# Nanobody substitutions against a DUF465 protein

Target, a DUF465 domain-containing protein from Chloracidobacterium: MSLATLEALRQQLFQTHAEYRSLVREHQRAEARLQEILALSHPRPDEIEESALLKRRKLYLKDRMEEILRRHQVEVAV

Starting nanobody: QGQLVESGGGLVQPGGSLRLSCADAGDLFSIFTMAWYRQAPGKERELVARILTSGFAIYADFVKGRFTISRDNAKSTLYLQMNSLKPEDTAMYYCARKAFDDEPYSYWGQGTRVTVSA

Predicted structure:
Amino acid sequence: MSLATLEALRQQLFQTHAEYRSLVREHQRAEARLQEILALSHPRPDEIEESALLKRRKLYLKDRMEEILRRHQVEVAV
Amino acid sequence: QGQLVESGGGLVQPGGSLRLSCADAGDLFSIFTMAWYRQAPGKERELVARILTSGFAIYADFVKGRFTISRDNAKSTLYLQMNSLKPEDTAMYYCARKAFDDEPYSYWGQGTRVTVSA
Repeated sequence: MSLATLEALRQQLFQTHAEYRSLVREHQRAEARLQEILALSHPRPDEIEESALLKRRKLYLKDRMEEILRRHQVEVAV
Repeated sequence: QGQLVESGGGLVQPGGSLRLSCADAGDLFSIFTMAWYRQAPGKERELVARILTSGFAIYADFVKGRFTISRDNAKSTLYLQMNSLKPEDTAMYYCARKAFDDEPYSYWGQGTRVTVSA
């Protein structure tokens, strides 16, 4: 699947699929917090631990989004 | 399909200012991370700045407060305000977008040229 086709399917799901939309928003929040921590010159140990948890959270959220994407891709494909 | 069109480049004296714009013809501009990249002659393309959907901006070290990235979701437009321009800022400037931080950019503009010389 091309990047353009993938992006179109993601946009469709964002507009029509509540769980997918929630996962995208959760991923965006995790990314924003992660980037805030990464910008710190001297992060505290709890912030370092938080960044590791955020990276794992983002991977989990991405896996769930991809599962939904695959399900819809199969249902639409010929 | 998304298409990105940059504008605002030109010839400017050192110390001058330019404002670059990038219009995104695609849907749902507000859900993408947007970025400016540049490529000077003989050099590799390098990140200038990116802006998350939250509005959080990340800048390359060489920017040092001289440039400001911003977005206007109502107009589906990305901006780069460039102040205190130096000859080393001479480059082709590209905008790009991506859905997630761990993916390649899905669309790139064709670029706008910025030349900083006396």

The site is helical, mixing charged and polar target residues such as Glu7, Arg10, Glu31, Gln35 and Lys62 with hydrophobic ones such as Phe14, Val24 and Met65. Numbering is sequential along each chain and follows no antibody scheme. All structures and outcomes here are computed, not measured in a laboratory. Each variant is built from and compared with the working design, initially the starting nanobody.

## Leu52Ile

Problem: What happens when Leu52 in CDR2 becomes isoleucine?

Solution: Leu52Ile is predicted to leave binding about the same, so leucine stays. Both isomers rest against target Glu31, Ala32 and Gln35, suggesting that this patch accepts either branching pattern.

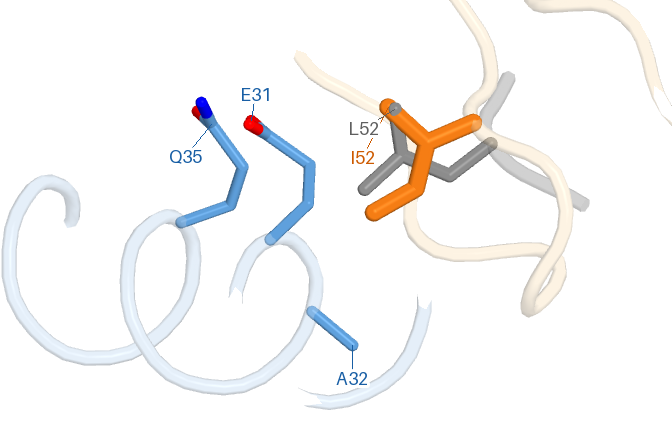
Leu52Ile beside target Glu31, Ala32 and Gln35, with the old side chain gray, the new one orange and target residues blue. Throughout, dashed lines are the polar contacts of just the one model drawn; the description keeps to bonds found in a majority of the models.

## Arg50Trp

Problem: How does tryptophan fare in place of CDR2's Arg50?

Solution: Arg50Trp is predicted to weaken binding greatly and is dropped. Arginine only grazes target Glu31 and Gln35, yet with tryptophan the nanobody cannot be placed reliably. The rigid ring may not fit, or the positive charge may matter near Glu31.

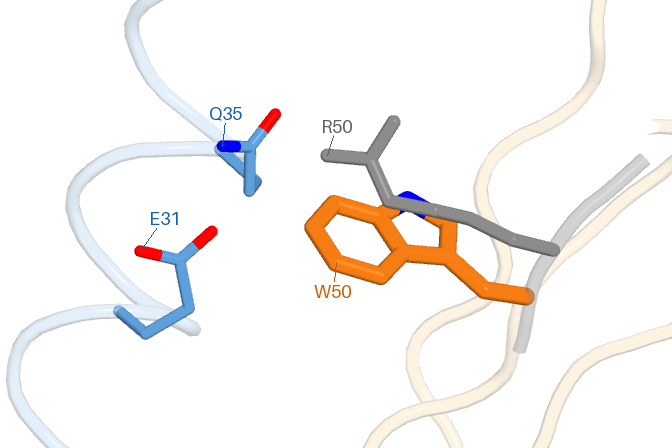
Arg50Trp with target Glu31 and Gln35.

## Phe100Arg

Problem: What if arginine replaces Phe100 in CDR3?

Solution: Phe100Arg is predicted to weaken binding sharply, so phenylalanine remains. Its ring nestles among target Arg10, His27, Lys62 and Met65, whereas the variant has no dependable bound arrangement. Arginine probably sacrifices that packing while bringing positive charge toward Arg10 and Lys62.

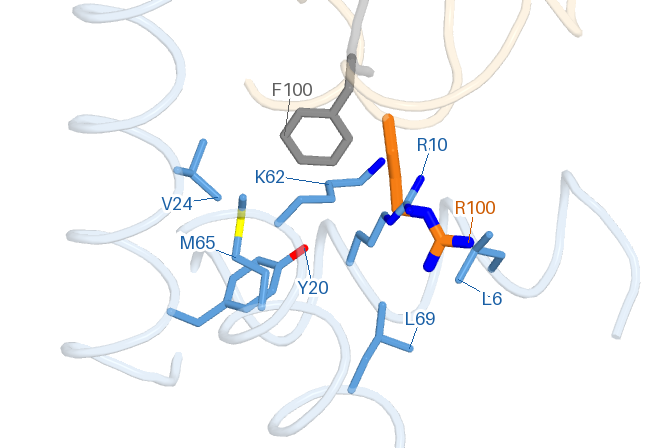
Phe100Arg laid onto the earlier design's pose, with target residues including Arg10, Lys62 and Met65.

## Asp27Ala

Problem: What comes of trimming CDR1's Asp27 to alanine?

Solution: Asp27Ala is predicted to strengthen binding and enters the working design. Both residues merely brush target Gln11, so the contacts do not explain the gain.

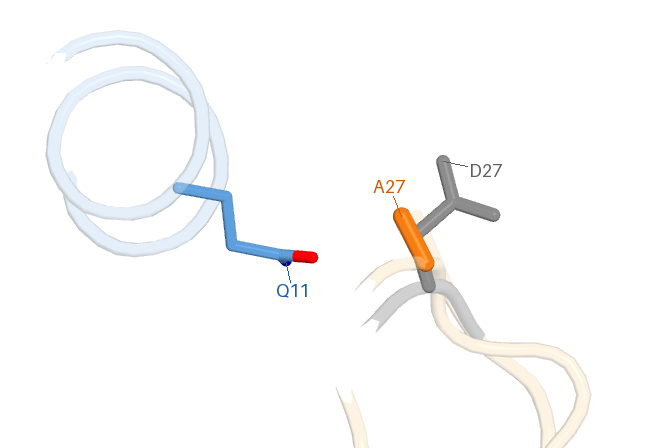
Asp27Ala near target Gln11.

## Leu52Ser

Problem: How does serine compare with Leu52 in CDR2?

Solution: Leu52Ser is predicted to weaken binding greatly and is discarded. Leucine's contacts with target Glu31, Ala32 and Gln35 vanish, and serine finds no lasting partner, although binder Asp102 gains packing against target Lys62. Since isoleucine is tolerated, the position seems to need nonpolar bulk to cover the carbon portions of these target residues.

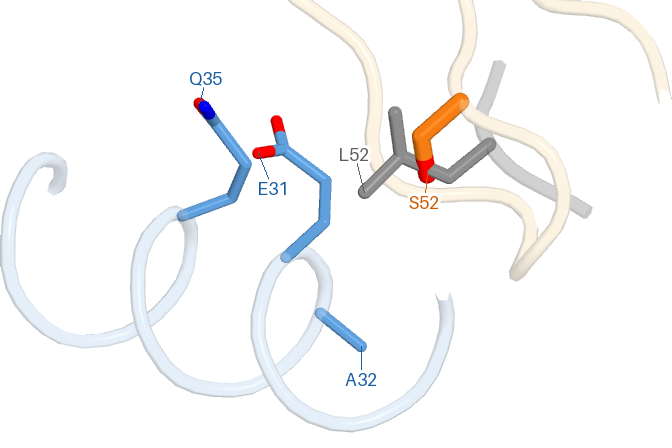
Leu52Ser with target Glu31, Ala32 and Gln35.

## Ser106Tyr

Problem: What follows when CDR3's Ser106 becomes tyrosine?

Solution: Ser106Tyr is predicted to weaken binding severely, and serine stays. Serine hydrogen-bonds to target Glu7, while tyrosine holds no consistent contact. Both carry a hydroxyl, but the ring probably puts it too far out to preserve the bond.

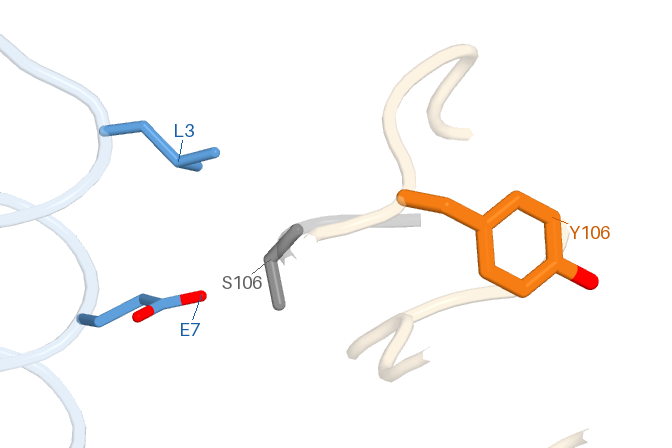
Ser106Tyr near target Leu3 and Glu7.

## Asp101Glu

Problem: What does lengthening CDR3's Asp101 to glutamate do?

Solution: Asp101Glu is predicted to strengthen binding and is carried forward. Aspartate lies against target Glu31 with their negative charges close together. Glutamate keeps the contact without that close approach, so its extra methylene plausibly lets the charges separate.

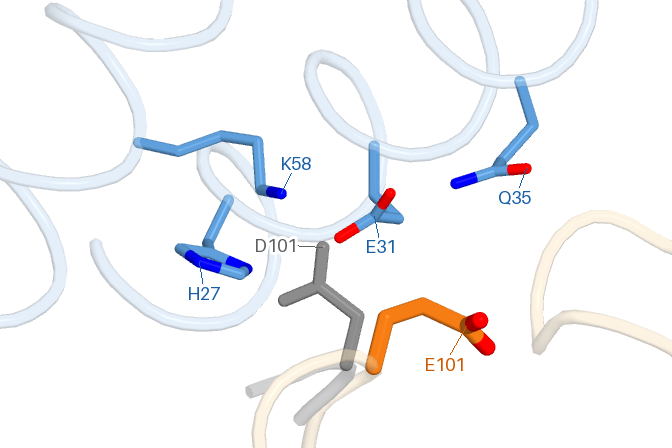
Asp101Glu among target His27, Glu31, Gln35 and Lys58.

## Phe56Asn

Problem: What if Phe56 in CDR2 becomes asparagine?

Solution: Phe56Asn is predicted to weaken binding and is set aside. The ring's packing against target Gln35 and Glu36 gives way to a hydrogen bond with the backbone of target Ala32. Elsewhere, the backbone of binder Ser30 bonds to target Gln28, and binder Tyr107 meets target Glu7. These additions apparently cannot replace a broad aromatic face.

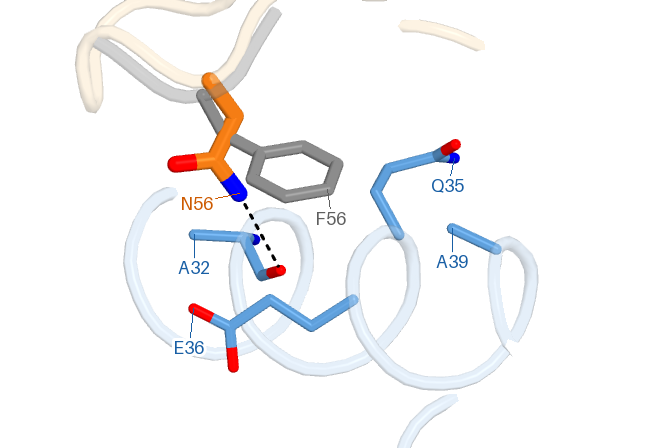
Phe56Asn with target Ala32, Gln35, Glu36 and Ala39.

## Phe100Lys

Problem: How does lysine fare in place of CDR3's Phe100?

Solution: Phe100Lys is predicted to weaken binding greatly and is not kept. The ring's contacts with target Arg10, His27, Lys62 and Met65 give way to an uncertain placement of the nanobody. As with arginine, a flexible cation seems ill suited to these positively charged surroundings.

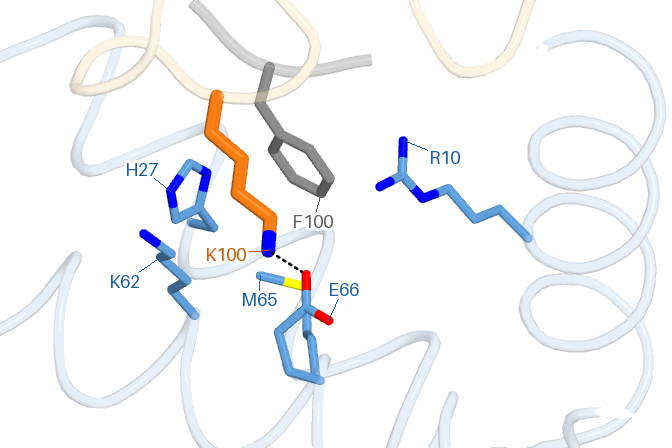
Phe100Lys among target Arg10, His27, Lys62, Met65 and Glu66.

## Phe56Ala

Problem: What is the effect of alanine in place of CDR2's Phe56?

Solution: Phe56Ala is predicted to weaken binding sharply, so the ring stays. Alanine loses target Gln35 and Glu36 and makes no stable contact, though binder Tyr107 picks up target Ala4 and Glu7. The penalty exceeds asparagine's, perhaps because alanine offers no compensating hydrogen bond.

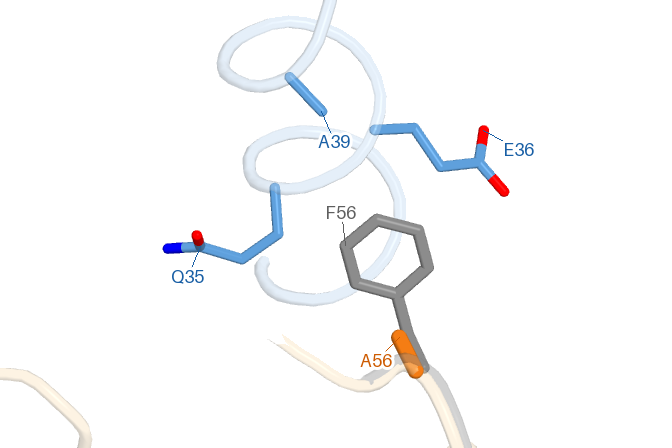
Phe56Ala beside target Gln35, Glu36 and Ala39.

## Ala99Phe

Problem: What happens when Ala99 in CDR3 grows to phenylalanine?

Solution: Ala99Phe is predicted to strengthen binding, and the working design adopts it. Alanine touches only target Arg10, while the ring also reaches target Val24, probably burying more hydrophobic surface. A new hydrogen bond from the backbone of binder Ile31 to target Gln28 may contribute.

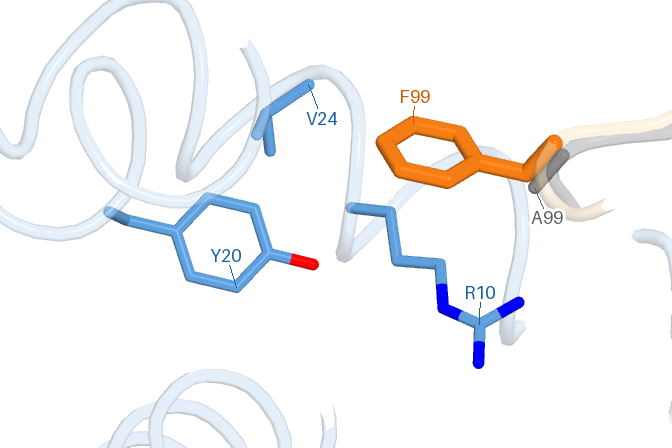
Ala99Phe with target Arg10, Tyr20 and Val24.

## Phe99Arg

Problem: How does arginine compare with CDR3's new Phe99?

Solution: Phe99Arg is predicted to weaken binding severely, so phenylalanine remains. Arginine forms a salt bridge with target Glu7 and still touches target Arg10, but it brings like charges together there and loses target Val24. Binder Ile31 also loses its bond to target Gln28, and binder Arg97 and Phe100 lose packing against target Glu7 and Arg10, respectively. Repulsion and lost contacts seem to outweigh the bridge.

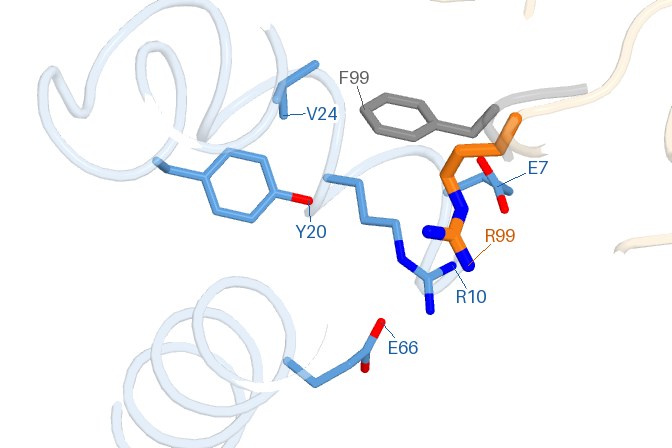
Phe99Arg among target Glu7, Arg10, Tyr20, Val24 and Glu66.

## Ser30Asp

Problem: What if aspartate replaces Ser30 in CDR1?

Solution: With Ser30Asp, predicted binding is essentially unchanged, and serine is retained. Serine has no persistent partner, and aspartate only skims target Arg25. The opposite charges presumably meet too loosely to matter.

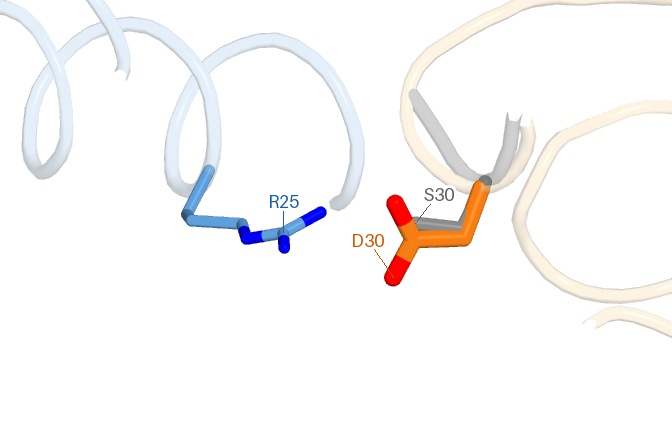
Ser30Asp near target Arg25.

## Ser106Glu

Problem: What does glutamate do in place of CDR3's Ser106?

Solution: Ser106Glu is predicted to weaken binding and is dropped. Serine's hydrogen bond and packing with target Glu7 are traded for contact with target Leu3, and binder Arg97 loses its packing against Glu7 too. Together with the tyrosine variant, this suggests that a small hydrogen-bond donor suits the position.

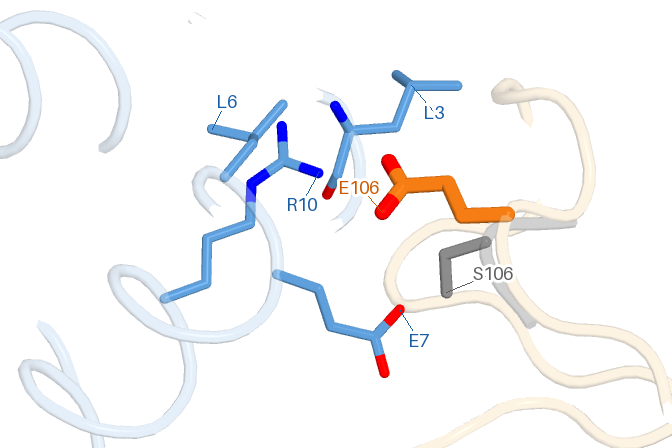
Ser106Glu with target Leu3, Leu6, Glu7 and Arg10.

## Phe32Tyr

Problem: What follows when CDR1's Phe32 becomes tyrosine?

Solution: Phe32Tyr is predicted to leave binding much as it is, so phenylalanine stays. Phenylalanine leans on target Glu7 and Gln11; tyrosine hydrogen-bonds to both and still rests against Glu7. Binder Arg50 gains a hydrogen bond to target Gln35, but binder Arg97 and Ser106 lose packing against target Glu7. The gains and losses may cancel.

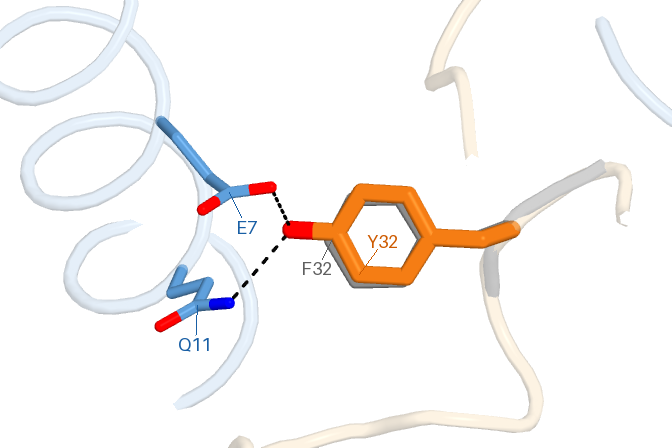
Phe32Tyr beside target Glu7 and Gln11.

## Pro104Val

Problem: How does valine fare in place of CDR3's Pro104?

Solution: Pro104Val makes no appreciable difference to predicted binding, and proline is kept. Either residue contacts target Leu3, although with valine binder Ser106 loses packing against target Glu7. A compact nonpolar side chain appears sufficient.

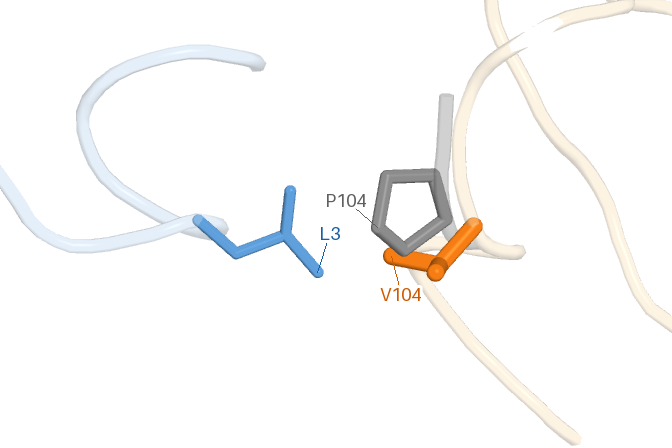
Pro104Val near target Leu3.

## The resulting design

The best design overall carries Asp27Ala, Ala99Phe and Asp101Glu: QGQLVESGGGLVQPGGSLRLSCADAGALFSIFTMAWYRQAPGKERELVARILTSGFAIYADFVKGRFTISRDNAKSTLYLQMNSLKPEDTAMYYCARKFFEDEPYSYWGQGTRVTVSA

Together, these substitutions are predicted to strengthen binding greatly over the start, and the interface is modelled with confidence.

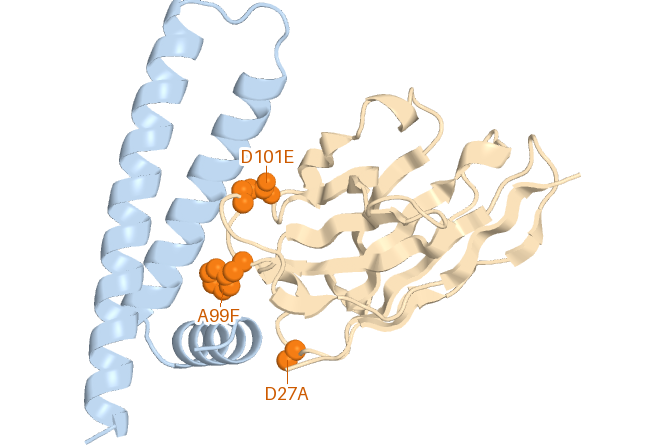
The whole final complex, with the target pale blue, the binder pale orange and the side chains from Asp27Ala, Ala99Phe and Asp101Glu as orange spheres.

## What this target wants

The predictions favor hydrophobic packing, even on this charged surface. In CDR3, they favor aromatic rings at 99, against target Arg10 and Val24, and at 100, among target Arg10, His27, Lys62 and Met65. In CDR2, they favor leucine or isoleucine at 52 and phenylalanine at 56, both beside target Gln35. In CDR1, the unvaried Leu28 and Ile31 cover target Phe14, while position 32 accepts phenylalanine or tyrosine.

Among polar contacts, they favor serine at binder position 106 for bonding to target Glu7, and glutamate over aspartate at 101 beside target Glu31. Binder Arg97, Asp102 and Glu103 supply salt bridges to target Glu7, Lys62 and Arg10, though their importance is untested. At the edge, alanine is preferred to aspartate at binder position 27.

The binder changes to avoid, by these predictions, are positive charge at 99 or 100, small side chains at 52 or 56, tyrosine or glutamate at 106, and tryptophan in place of Arg50.